# Varying a minibinder against an archaeal RelE/ParE toxin

The target is an archaeal RelE/ParE family toxin from a type II toxin-antitoxin system.

Target sequence: MIFPIDLLRAARKELNKLDRKNAENILNHLAEIKLDPFRPRPGMNIDKVEGNRKPPAYRLRIGRLRIEYLVIEDEGKIVVFRIFMKKRSSDCR

The starting design was a 64-residue helical minibinder.

Starting sequence: SAEEAVEIFENIKDELLETGDLEKSIEKMDDAFDEAVDAYPDGLKEIVEAYQDFYDAVDELIDQ

The site on the target combined a hydrophobic patch (Leu8, Leu70, Ile72, Val79, Phe81), a loop around Gly51, and charged residues including Arg9, Lys13, Glu75 and Arg82. Binder helices 2 and 3 lay against it. All structures and outcomes here were computed, and none was measured in an assay.

Each variant was compared with the parent, the best design up to that point. Changes always refer to binder residues.

## The faces of helices 2 and 3

With p.Asp38Glu in helix 2, predicted affinity fell sharply. Asp38 had formed a salt bridge with target Arg82, and the variant could not be placed reliably. Glutamate keeps the charge but adds a methylene, so reach may have mattered here.

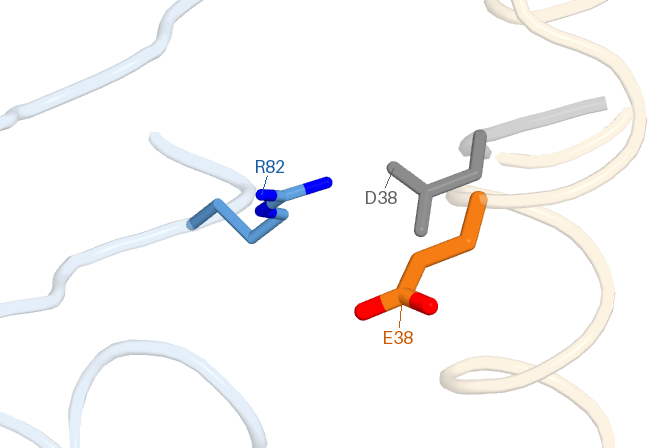
Close-up of p.Asp38Glu with target Arg82, showing the old side chain in gray, the new one in orange and the target in blue. Here and below, any dashes link polar atoms that lie close in one sampled model; only those that persist from model to model count as bonds in the text.

In helix 3, p.Val48Phe was predicted to weaken binding greatly. Val48 had rested against target Leu8 and Phe81. The model found no convincing arrangement with phenylalanine, whose ring was probably too large for that space.

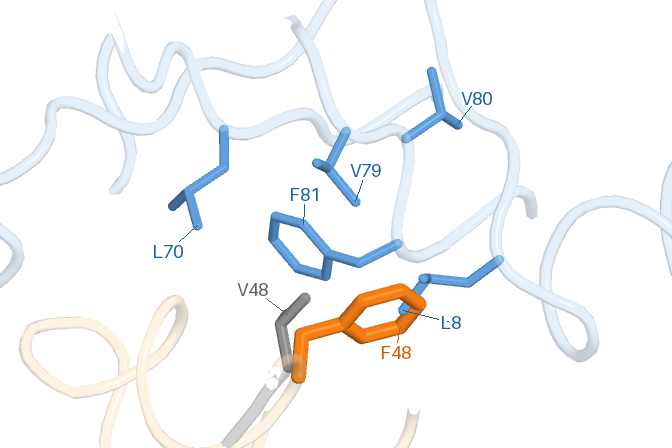
p.Val48Phe overlaid on the parent's pose, with target Leu8, Leu70, Val79 and Phe81.

The p.Tyr51Trp variant scored far below the parent. Tyr51, in helix 3, had contacted target Leu8 and Arg9 and hydrogen-bonded to the Ala10 backbone. Tryptophan is bulkier and lacks the hydroxyl, and either difference could explain why the variant's placement was uncertain.

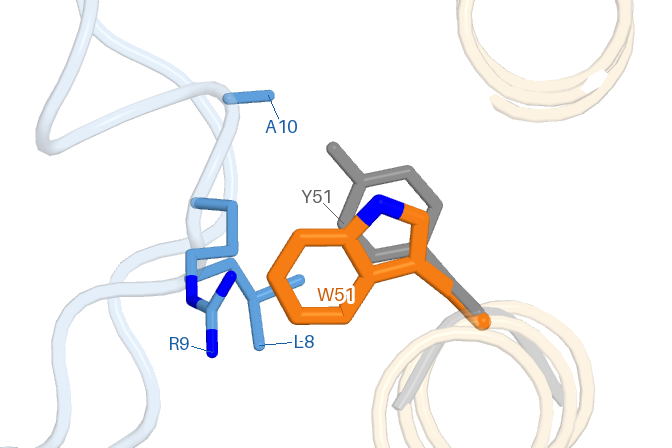
p.Tyr51Trp overlaid on the parent's pose, with target Leu8, Arg9 and Ala10.

Combining p.Leu44Ile, p.Lys45Tyr and p.Gln52Lys in helix 3 raised predicted affinity, and this variant became the parent. Ile44 kept leucine's contacts with target Leu70 and Phe81. Tyr45 still lay against target Pro55 and Ile72, with a hydrogen bond to Glu75 replacing lysine's salt bridge. Lys52 turned a hydrogen bond with target Asp6 into a salt bridge, though it sat near the like-charged Lys77.

Elsewhere, binder Asp34 gained a salt bridge to target Arg82, and binder Asp42 a backbone hydrogen bond to target Gly51. No single change could be credited.

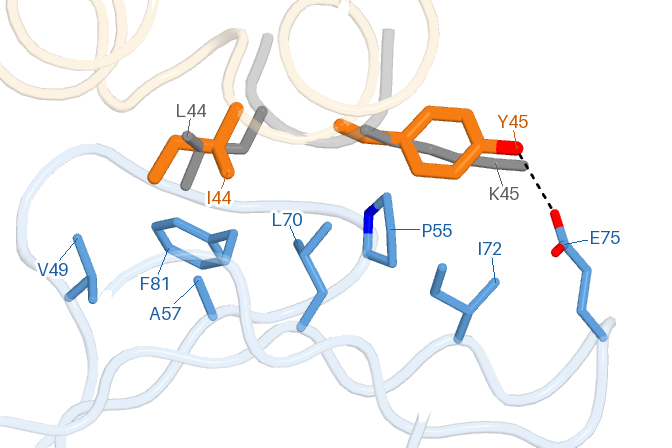
p.Lys45Tyr and p.Leu44Ile, with target Pro55, Leu70, Ile72, Glu75 and Phe81.

## Around the hydrophobic patch

By the model, p.Phe33Glu in helix 2 was much less likely to bind. Phe33 had covered target Leu8, Ala10 and Phe81, and the variant had no dependable binding position. Pressing a carboxylate against these nonpolar groups was probably costly.

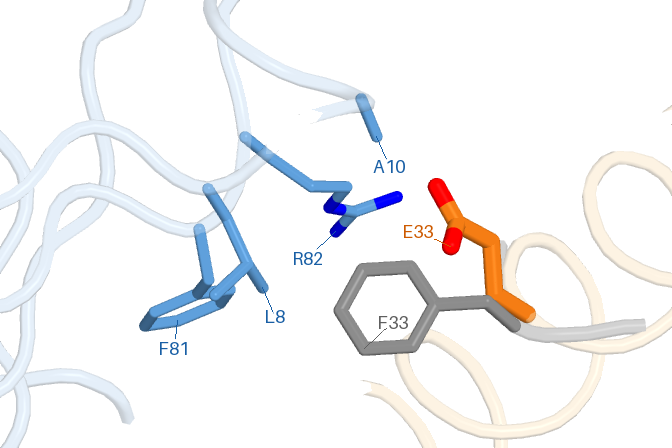
p.Phe33Glu overlaid on the parent's pose, with target Leu8, Ala10, Phe81 and Arg82.

Predicted affinity dropped steeply with p.Tyr45Val, and the modelled complex became unreliable. Valine was probably too short to span target Pro55 and Ile72. Unlike tyrosine or the original lysine, it also offered no polar group to target Glu75.

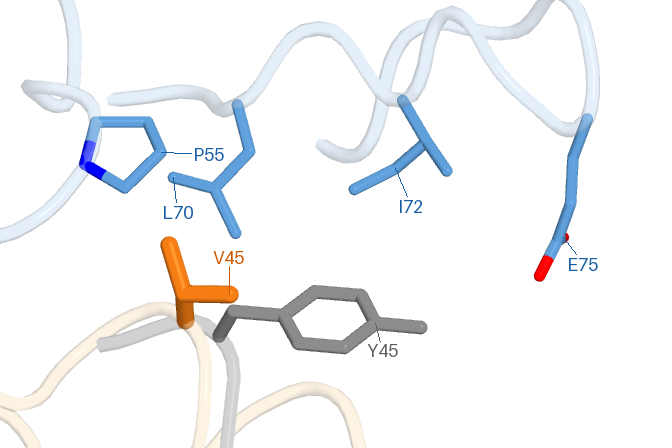
p.Tyr45Val with target Pro55, Leu70, Ile72 and Glu75.

A variant carrying p.Asp30Glu, p.Phe33Met and p.Val48Phe scored far below the parent. It lengthened the helix 2 partner of target Lys13 and altered two residues on the hydrophobic patch, leaving no trustworthy pose. Phe48 had already been unfavorable alone, so this said little about the other two changes.

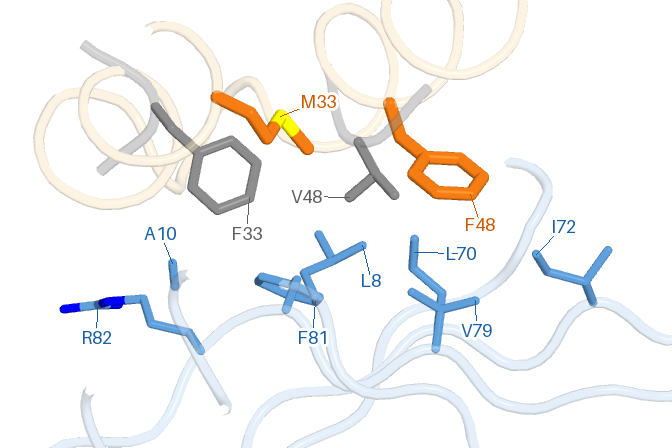
p.Val48Phe and p.Phe33Met, with target Leu8, Ala10, Leu70 and Phe81.

## Beside target Arg9

The change p.Tyr51Ile was predicted to weaken binding. Isoleucine still touched target Leu8 but lost Arg9, Ala10 and the hydrogen bond to the Ala10 backbone. The distant link from binder Asp42 to target Gly51 also disappeared. Together with the tryptophan result, this suggested that tyrosine's shape and hydroxyl suited the position.

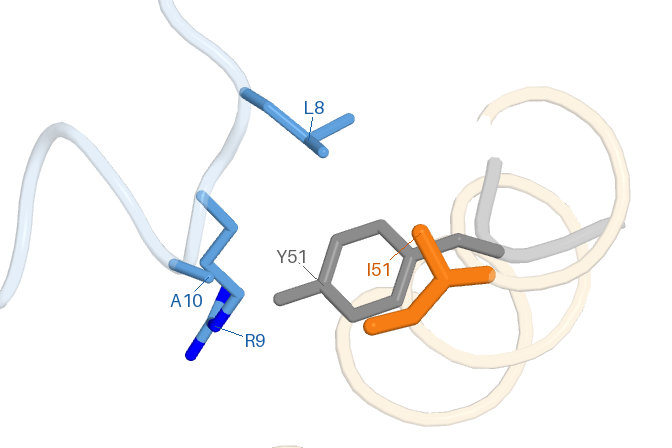
p.Tyr51Ile with target Leu8, Arg9 and Ala10.

With p.Tyr55Glu, one turn along helix 3, predicted affinity rose, and the variant became the parent. Tyrosine had only leaned on target Arg9. Glutamate kept that contact, reached target Leu8 and hydrogen-bonded to the Arg9 backbone, while binder Lys52 gained contact with target Val79. The negative charge may have suited this basic neighborhood, although Glu55 showed no salt bridge.

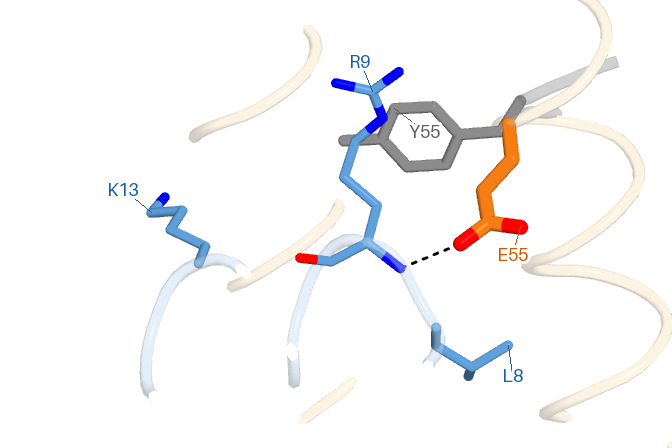
p.Tyr55Glu with target Leu8, Arg9 and Lys13.

## The connecting loop and its flanking helices

Together, p.Asp34Ser, p.Ile44Tyr and p.Tyr45His were predicted to weaken binding severely, and no credible complex emerged. Serine removed a charge that had paired with target Arg82, tyrosine added bulk against target Leu70 and Phe81, and histidine shortened the reach toward target Glu75. Any of these could have contributed.

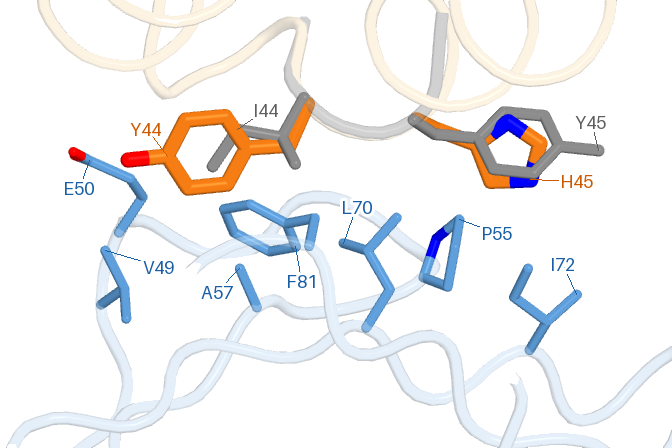
p.Ile44Tyr and p.Tyr45His, with target Pro55, Leu70, Ile72 and Phe81.

The p.Asp42Val variant, altered in the loop between helices 2 and 3, scored below the parent. Its backbone hydrogen bond to target Gly51 survived, so the contacts did not explain the result. Branched valine may have fitted the loop's conformation less well.

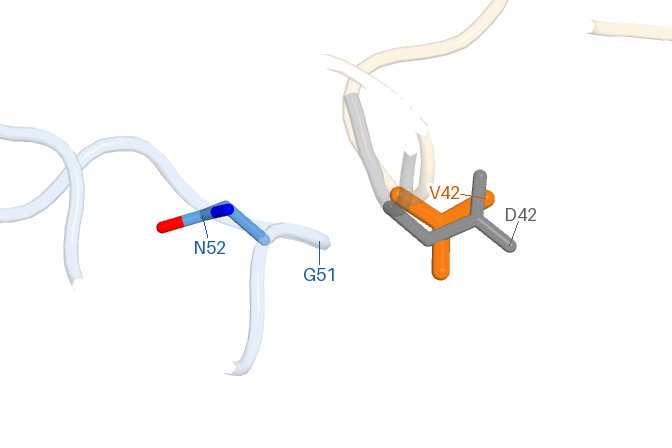
p.Asp42Val with target Gly51 and Asn52.

Pairing p.Asp38Tyr with p.Val48Met made binding far less likely, by the model, and left the binder's position unresolved. Tyrosine could not keep the salt bridge to target Arg82, and methionine put a longer chain against target Leu8, Leu70 and Phe81. Their effects could not be separated.

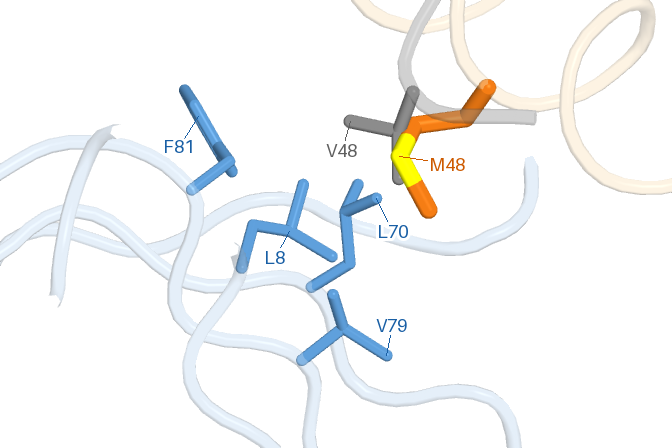
p.Val48Met with target Leu8, Leu70, Val79 and Phe81.

Predicted affinity fell a long way with p.Phe33Lys, p.Tyr45Trp and p.Val48Arg. The binder adopted a different pose, in which none of the three held a stable contact with the target. Two positive charges had replaced hydrophobic partners of target Leu8 and Phe81, which plausibly disfavored the original arrangement.

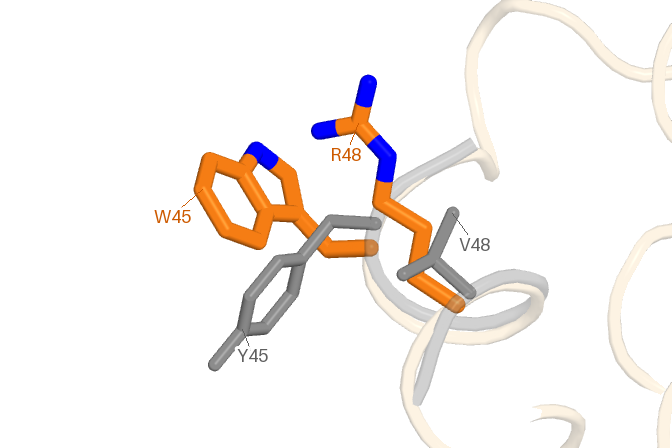
p.Tyr45Trp and p.Val48Arg, with the parent overlaid on the variant's pose and no target residues drawn.

The combination of p.Pro41Thr, p.Glu55Thr and p.Val58Gln lowered predicted affinity. In the loop, Pro41 had contacted target Gly51 and made a backbone hydrogen bond to Asn52, whereas threonine met Val49 instead. Thr55 still touched target Arg9 but lost Leu8 and the hydrogen bond. Gln58, in helix 3, hydrogen-bonded to target Arg9, which valine had only grazed.

Binder Ile26 and Asp30 also gained contacts with target Arg9, and binder Phe33 with Ala10. However, binder Asp34 and Val37 lost target Arg82, and binder Asp42 lost Gly51. The gains at one end apparently did not offset the losses at the other.

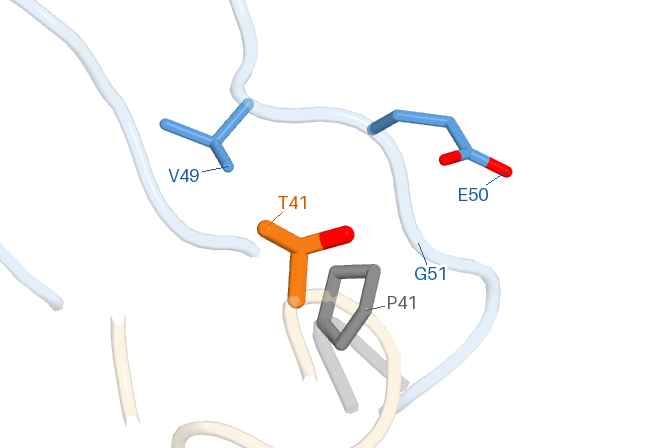
p.Pro41Thr with target Val49, Glu50 and Gly51.

## Over target Leu8 and Phe81

A variant with p.Phe33Trp, p.Ile44Leu and p.Tyr51Phe scored far below the parent and could not be positioned with confidence. Tryptophan enlarged the ring over target Leu8 and Phe81, and phenylalanine removed the hydroxyl near target Ala10. Leu44 had contacted target Leu70 and Phe81 in the starting design, making it a less obvious cause, but no change was isolated.

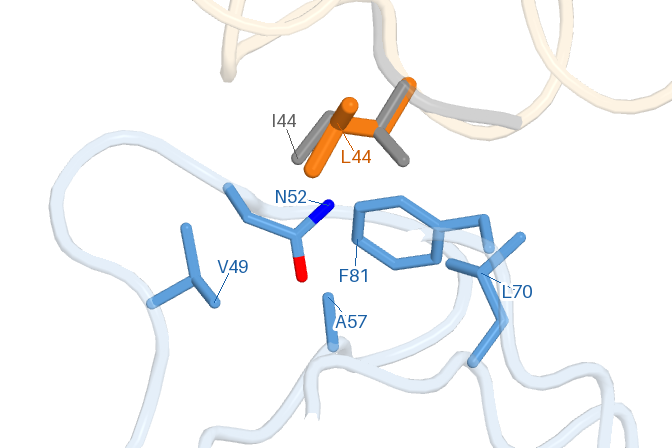
p.Ile44Leu with target Val49, Ala57, Leu70 and Phe81.

The pair p.Ile8Leu and p.Phe33Leu was predicted to strengthen binding and was carried forward. Binder position 8, in helix 1, made no lasting target contact before or after. Phe33 had packed against target Leu8 and Phe81, while leucine only brushed those two and Ala10. The contacts did not explain the gain, which could have come from either change.

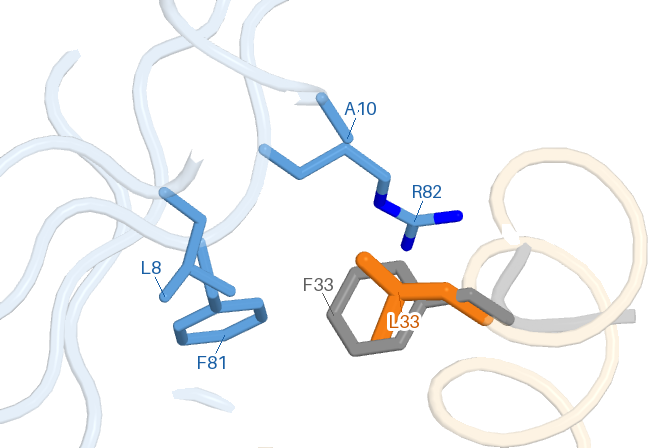
p.Phe33Leu with target Leu8, Ala10, Phe81 and Arg82.

## The whole interface

That variant was the best overall, scoring far above the starting design with a confidently predicted interface. It carried p.Ile8Leu, p.Phe33Leu, p.Leu44Ile, p.Lys45Tyr, p.Gln52Lys and p.Tyr55Glu.

Final sequence: SAEEAVELFENIKDELLETGDLEKSIEKMDDALDEAVDAYPDGIYEIVEAYKDFEDAVDELIDQ

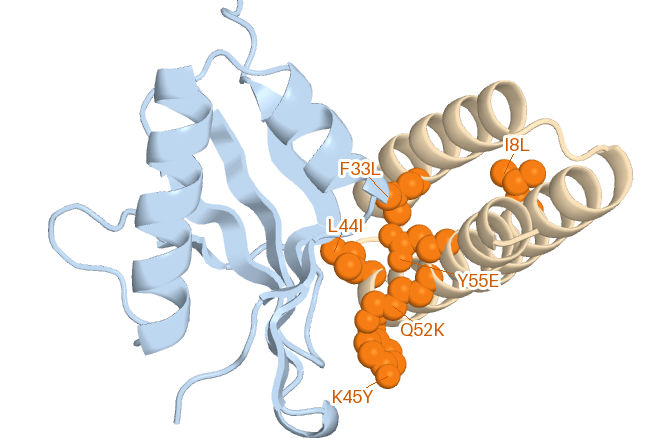
The final complex, with the target in pale blue, the binder in pale orange and side chains that differ from the start as orange spheres.

The predictions favored compact hydrophobic residues over the target's Leu8, Leu70 and Phe81 patch, supplied by binder Val37, Ile44 and Val48, with Leu33 at the edge. They also favored side chains that both packed and hydrogen-bonded: binder Tyr45 toward target Glu75, and binder Tyr51 and Glu55 toward the target's Ala10 and Arg9 backbone.

Acidic binder residues met the basic rim, with Asp30 at target Lys13, Asp34 and Asp38 at Arg82, and Asp59 at Arg9. Binder Pro41 and Asp42 held the target's Gly51 loop through backbone hydrogen bonds.

Taken alone, the changes that the predictions disfavored were a longer acid at binder position 38, a negative charge at 33, a ring at 48, valine at 42 or 45, and tryptophan or isoleucine in place of Tyr51.